Editing an antibody Fv against a DUF3263 domain-containing protein

The target is a DUF3263 domain-containing protein.

Target sequence: MESEREPTGEVIDAMEQPLSDEDGFEEKTDETREPESDTPTSALTDIEAAIIGLEKRRWKYPGAKEQAIRQQLSLSPIAYYQLLNTMIDTPRVIAVEPALTRRLREHRDNG

Starting Fv sequence: VH: QVQLVQSGAEVKKPGSSVKVSCKASGYTFTKYVINWVRQAPGQGLEWMGWIWLKYDIIYYNPKFKGRVTITADKSTSTAYMELSSLRSEDTAVYYCARTDVGVGMDYWGQGTTVTVSS VL: DIVMTQSPDSLAVSLGERATINCRSSQSLLLPIGNNFLEWYQQKPGQPPKLLIYKVSNRFSGVPDRFSGSGSGTDFTLTISSLQAEDVAVYYCFHPLTDPLTFGGGTKVEIK

The predicted pose of the binder on its target:
């Protein structure tokens, strides 16, 4: 009751409950569904490359991406999206991923 | 004007629960994060958890996991925090605060005093 | 958990003099592209906290220029260049880098 397993329109606690976390990970989906990854890597730090990888994956359930962010990167989602917003405006990152960064800027700027 | 208006003061007995509301106005509620932060008398600030309405995700400070439930009603632009199994050390002022990502907790509610006494 | 350690616990400063508050994090708060995850909050007696500084050194809207933040990585400083009466408050550092988000213990600033 207190954990709000009842998603009655005002509660999303089920997405924070670990019971469904495994089904939302890319591991259960074919990795080949990612957009072509240009892996110039030497231009990106490890954490930047990891963020790009997470943005290219498809996420099956709400909250799955954010769980992966915490588990794989040890970042809060707040820090993740703050860093992502900076990365998609950065020429060095744009050069590595011009299509992805353009799409992400469009979603940020146009809502 | 952005405002966060919280529910009124509560006096509770040990072992009971309290649910504090935080009604947001003056901005698009679903685009921001709502944090819950408490402050015991004479003490510092303690972050309890947050709900990110844009992505429908919640995270709790492990110190409170199992006792804290954070929810929101998007139709009324209201966030809630419920603390169960109250103890005297839960006596505090409870704040909601909005996070603007890339900036910080830019707007705070006025605070809700919860007193736990036998 | 990232532990945020502030010093001193309290300080008394004469009007017009400089106040210096230190905050140290148990882990680096710096990520690429100038992303430093350190904020400062001011809480006056009987009031909720107010955002003062974000990303280490950016003053929030309406914050007087006598407030400045500096530092990087694990060591950070809030400076009030010329203390005013209205600056009597408790100051908290805070990070949003990892969950859980944590505050420093606070530094109480008083007029000497």

All structures here are predicted, and every binding outcome is computed from them rather than measured.

The first candidate carries L:P32S + L:I33P in CDR-L1 (H: and L: mark the heavy and light chains, target residues have no prefix, and each chain is numbered sequentially). L:Pro32 rests against Thr45, Ile47 and Glu48, and L:Ile33 against Thr86, Met87 and Thr90. Placed in the parent sequence, meaning the best design so far, these edits leave predicted binding about where it was. Both new residues only graze the target, but the Fv shifts and H:Val101 reaches Tyr81, which may help offset the loss. The edits are not kept.

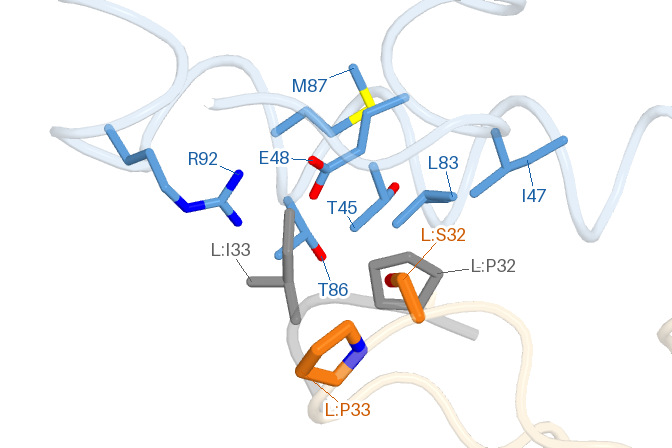
L:P32S + L:I33P near Thr45, Ile47, Glu48 and Met87, with old side chains gray, new ones orange and target residues blue. These views use one predicted model apiece and draw its polar contacts as dashes; some don't hold up in repeat predictions, and the text doesn't count them.

The next candidate is L:F37L + L:D99H. In CDR-L1, L:Phe37 lies against Ala79 and Gln82, while L:Asp99 in CDR-L3 touches Ser76 and forms a salt bridge with Arg70. The takeaway is that predicted binding deteriorates sharply. The smaller leucine reaches only Ala79, and the histidine meets Ser76 and Pro77 but not Arg70. CDR-H3 also loses contact with Gln82. A mostly neutral histidine is probably a poor partner for arginine, though either edit could be responsible.

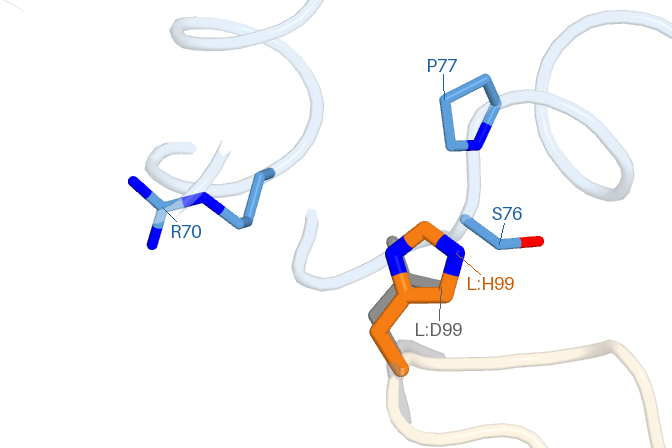
L:D99H beside Arg70, Ser76 and Pro77.

H:D56W + L:D99M replaces two aspartates, one in CDR-H2 that just brushes Ile12 and the one paired with Arg70. Against the parent sequence, this candidate is predicted to bind far more weakly. No reliable arrangement of the complex emerges, so its contacts are unknown. Methionine cannot form the salt bridge, and the bulk of tryptophan may add a separate cost.

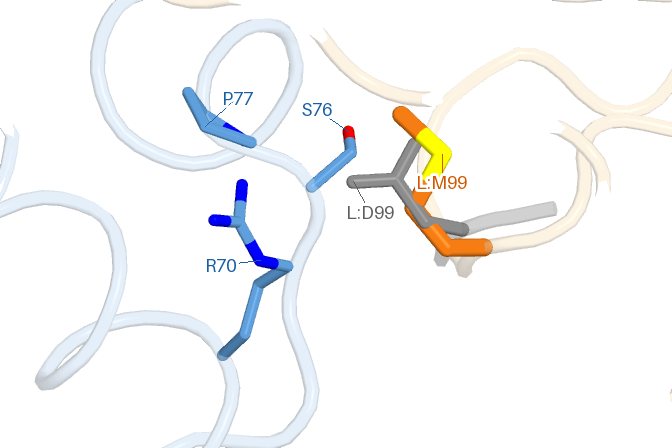
L:D99M laid onto the parent pose, with Arg70, Ser76 and Pro77.

In H:G102D + L:L31I, the edits fall on a CDR-H3 glycine whose backbone hydrogen-bonds to Gln82 and a CDR-L1 leucine set among Ile47, Leu75 and Leu83. For this candidate, binding is expected to improve. H:Asp102 touches and hydrogen-bonds to Asn85, while H:Val101 takes over the backbone bond to Gln82. L:Ile31 keeps Ile47 and Leu83, and in the shifted pose L:Ile33 and L:Phe37 also close on Leu83, although L:Pro32 loses its contacts. The added polar bond and the fuller cover of an exposed leucine may both contribute. This candidate becomes the parent sequence.

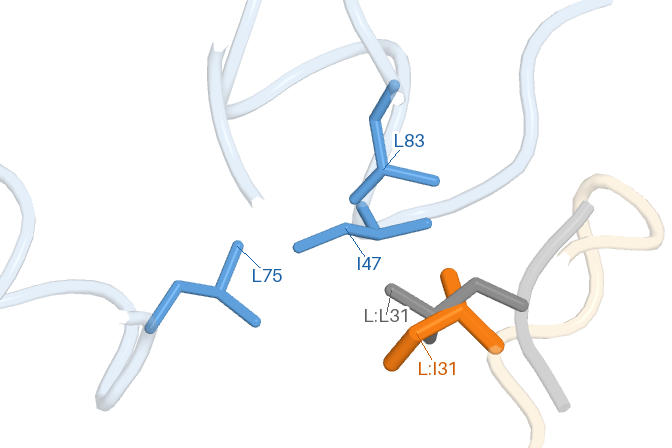
L:L31I among Ile47, Leu75 and Leu83.

H:Y59F + L:L97E comes next. H:Tyr59 in CDR-H2 leans on Arg70, and L:Leu97 in CDR-L3 contacts Leu75 while its backbone hydrogen-bonds to Ser76. Placed in the parent sequence, the pair shifts predicted binding very unfavorably. The Fv finds no dependable pose. A carboxylate beside the nonpolar Leu75 could unsettle the backbone bonds, but the missing tyrosine hydroxyl may matter too.

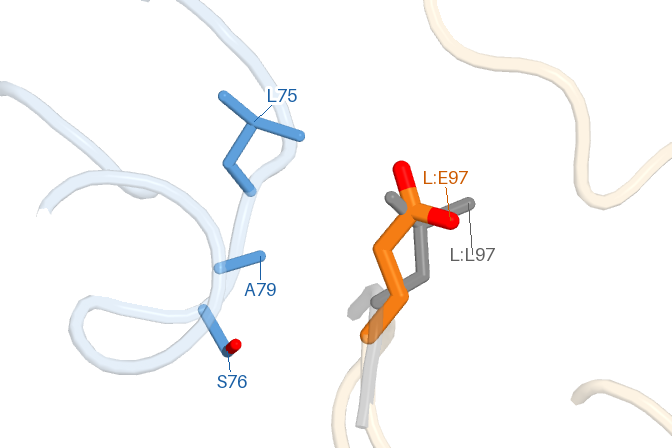
L:L97E laid onto the parent pose, with Leu75, Ser76 and Ala79.

L:T98V + L:D99L alters neighbors in CDR-L3. L:Thr98 skims Ser74, Leu75 and Ser76, and L:Asp99 holds the salt bridge to Arg70. The upshot is a steep decline in computed binding. The Fv docks differently, with L:Leu99 on Thr86 and L:Val98 just reaching Asn85. This move suggests that the polar residues here, particularly the charged one, help orient the antibody.

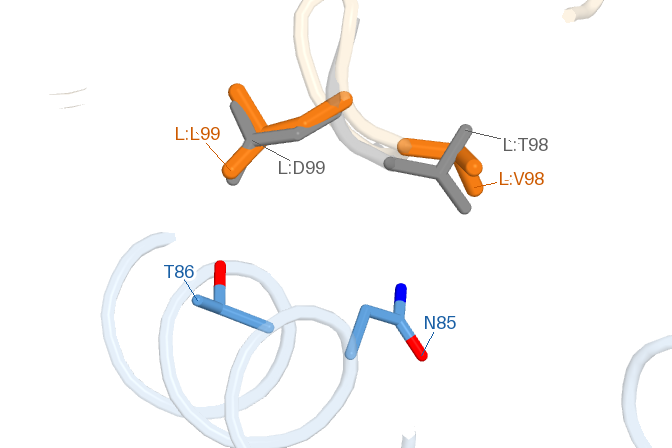
L:T98V + L:D99L near Asn85 and Thr86, with the parent laid onto the new pose.

H:D102E + L:F37Q lengthens the acid bonded to Asn85 and replaces the ring that covers Ala79, Gln82 and Leu83. Compared with the parent sequence, this candidate has much weaker modelled binding. The glutamate still hydrogen-bonds to Asn85, and the glutamine bonds to Gln82. However, the ring's packing is gone, and the shifted pose separates H:Val33 from Ile78 and L:Ile31 from Ile47. A hydrogen bond probably cannot repay so much lost nonpolar contact, though the longer acid may share the blame.

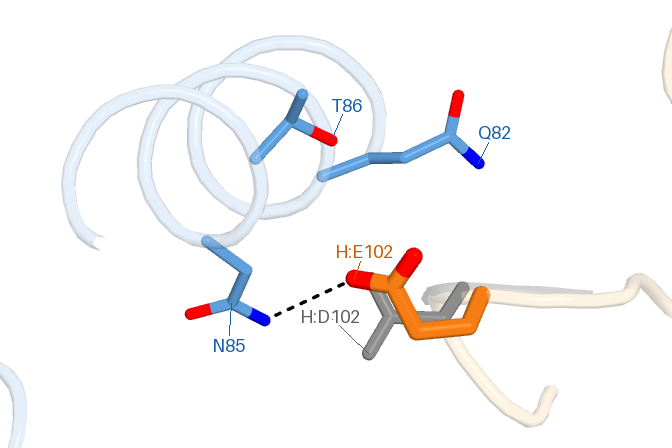
H:D102E beside Gln82, Asn85 and Thr86.

H:K54Q + H:I57V lies within CDR-H2, where H:Lys54 scarcely reaches Gly111 and H:Ile57 rests on Glu66. Here predicted binding persists essentially unchanged. The glutamine has no consistent partner, and the valine still meets Glu66, so neither the lysine's charge nor the isoleucine's extra carbon seems important. The parent sequence stays as it is.

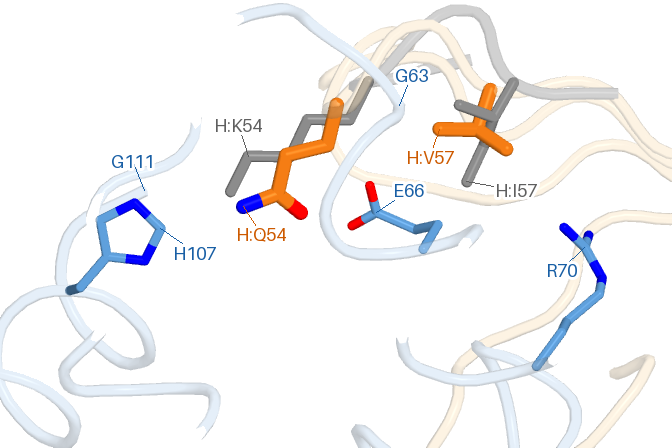
H:K54Q + H:I57V with Gly63, Glu66, Arg70, His107 and Gly111.

L:D99N + L:L101R turns the partner of Arg70 into an amide and puts arginine in place of a CDR-L3 leucine that lightly touches Ser76 and Ile78. In the parent sequence, these edits move predicted binding sharply downward. The Fv adopts another pose, in which both new residues contact Thr86 and the L:Asn99 backbone bonds to Asp89. Asparagine is close to aspartate in shape, which points to charge as a cause, although the large, positive arginine could be disruptive by itself.

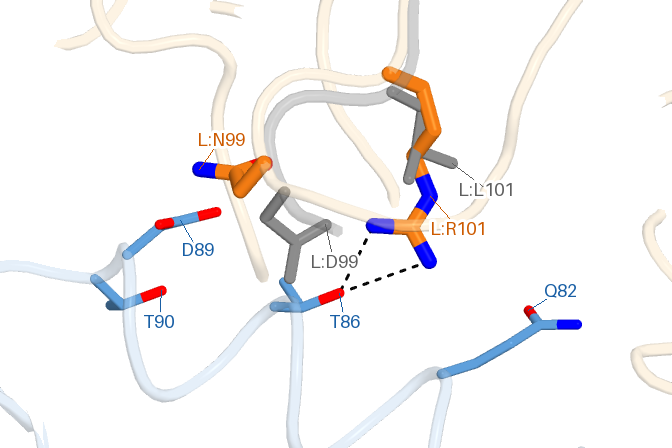
L:D99N + L:L101R near Gln82, Thr86 and Asp89, with the parent laid onto the new pose.

In H:W52H + L:N35Y, the original CDR-H2 tryptophan spans Pro77, Ile78 and Tyr81, and the CDR-L1 asparagine hydrogen-bonds to Gln82 and touches Leu83. The result is that expected binding deteriorates greatly. The histidine only brushes Tyr81, and the tyrosine lies against Gln82 and Leu83 without the hydrogen bond. The reduced aromatic surface and the lost polar bond are both plausible causes.

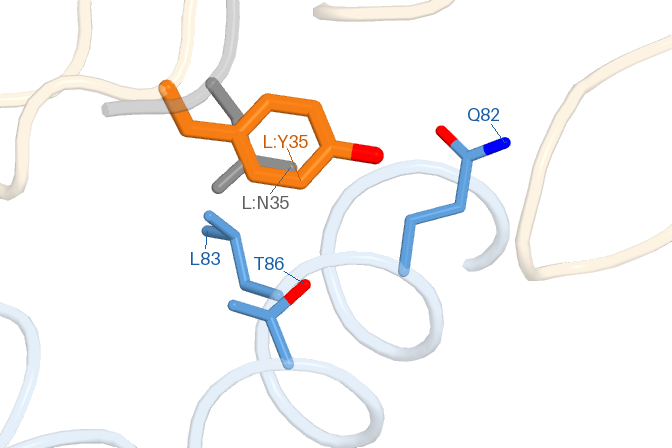
L:N35Y beside Gln82, Leu83 and Thr86.

H:I57A + H:T99M shortens the side chain on Glu66 and lengthens a CDR-H3 residue that touches Ile78. Against the parent sequence, this candidate is predicted to bind more tightly. Each new residue keeps the same partner, while the pose shifts and H:Trp52 leaves Pro77 and Ile78. A flexible, nonpolar methionine may suit Ile78 better than threonine does, but the contacts alone do not explain the gain. Both edits pass into the parent sequence.

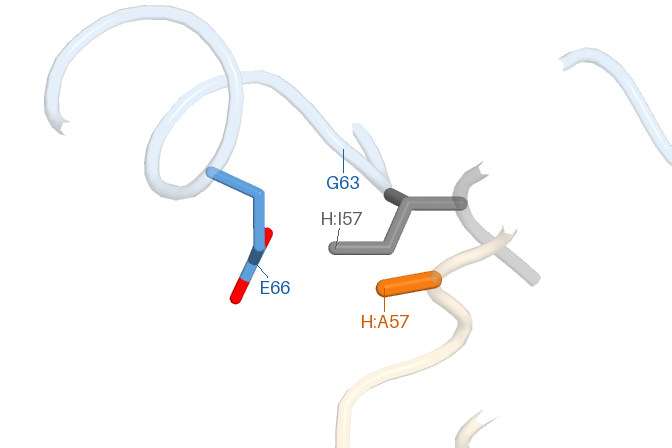
H:I57A near Gly63 and Glu66.

H:W50F + H:Y55W changes two rings in CDR-H2, where H:Trp50 covers Pro77 and Ile78 and H:Tyr55 meets Tyr81. For this candidate, binding is expected to deteriorate severely. The new rings keep the same partners, and the shifted pose even adds contacts, so the cause is unclear. Exact ring size and shape may matter here.

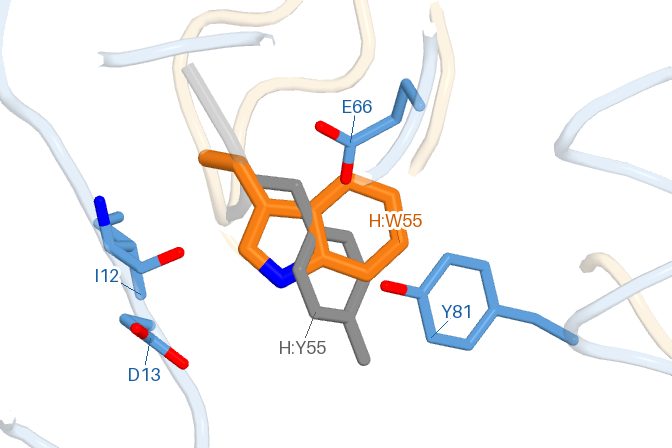
H:Y55W with Ile12, Asp13, Glu66 and Tyr81.

H:V33H + L:T98Y enlarges a CDR-H1 valine that sits on Ile78 and the threonine that skims Ser74 through Ser76. Introduced into the parent sequence, the pair shifts computed binding far in the unfavorable direction. There is no trustworthy pose to inspect. A polar histidine may fit poorly against Ile78, or the tyrosine may crowd the target's loop.

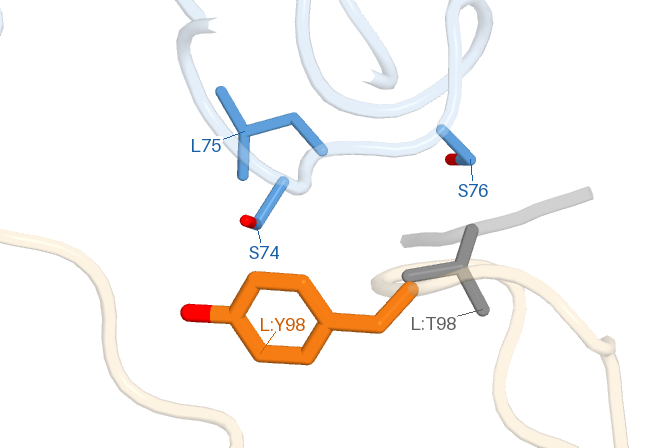
L:T98Y laid onto the parent pose, with Ser74, Leu75 and Ser76.

L:I31L + L:D99Y restores leucine where isoleucine touches Ile47 and Leu83, and replaces the aspartate at Arg70 and Ser76. The takeaway is a large fall in predicted binding. The Fv cannot be placed with confidence. Since leucine is accommodated in the starting design, exchanging the salt bridge for a bulky neutral ring is the likelier cause.

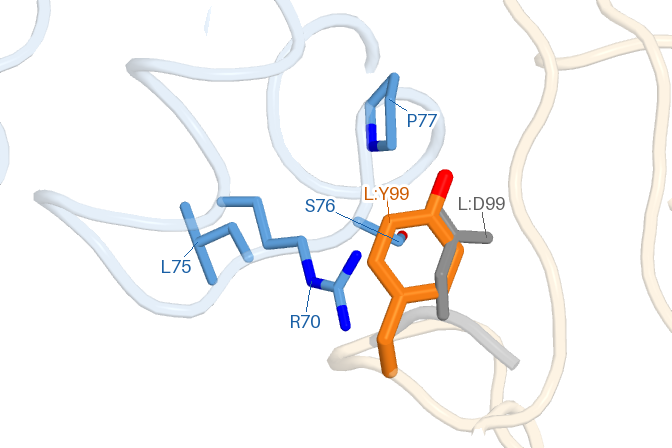
L:D99Y laid onto the parent pose, with Arg70, Leu75, Ser76 and Pro77.

The best design overall carries H:I57A + H:T99M + H:G102D + L:L31I. Its interface is modelled with confidence, and it is predicted to bind far better than the starting Fv.

Final Fv sequence: VH: QVQLVQSGAEVKKPGSSVKVSCKASGYTFTKYVINWVRQAPGQGLEWMGWIWLKYDAIYYNPKFKGRVTITADKSTSTAYMELSSLRSEDTAVYYCARMDVDVGMDYWGQGTTVTVSS VL: DIVMTQSPDSLAVSLGERATINCRSSQSLLIPIGNNFLEWYQQKPGQPPKLLIYKVSNRFSGVPDRFSGSGSGTDFTLTISSLQAEDVAVYYCFHPLTDPLTFGGGTKVEIK

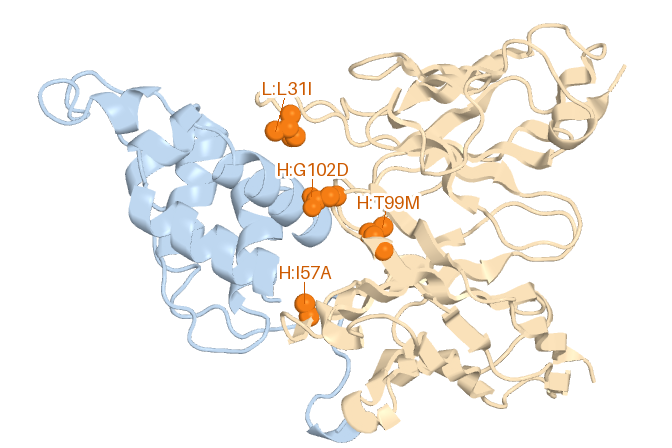
The final complex, with the target pale blue, the Fv pale orange and side chains that differ from the start as orange spheres.

The predictions favor a binder that covers the target's helix from Pro77 to Met87 with nonpolar and aromatic side chains. H:Val33, H:Trp50, H:Met99 and H:Val101 surround Ile78, H:Trp52 and H:Tyr55 meet Tyr81, and L:Ile31, L:Ile33 and L:Phe37 gather on Leu83. Polar partners complete the fit: L:Asp99 for Arg70, H:Asp102 for Asn85, L:Asn35 and the H:Val101 backbone for Gln82, and the backbones of L:Pro96 and L:Leu97 for Ser76. Opposite Glu66, a side chain as small as H:Ala57 suffices.

The predictions argue most consistently against removing the charge of L:Asp99, since every candidate lacking it fares far worse. They also disfavor resizing the aromatic residues on the helix and putting polar side chains in place of H:Val33, L:Phe37 or L:Leu97. Because the edits all come in pairs, each preference for a single position remains an inference.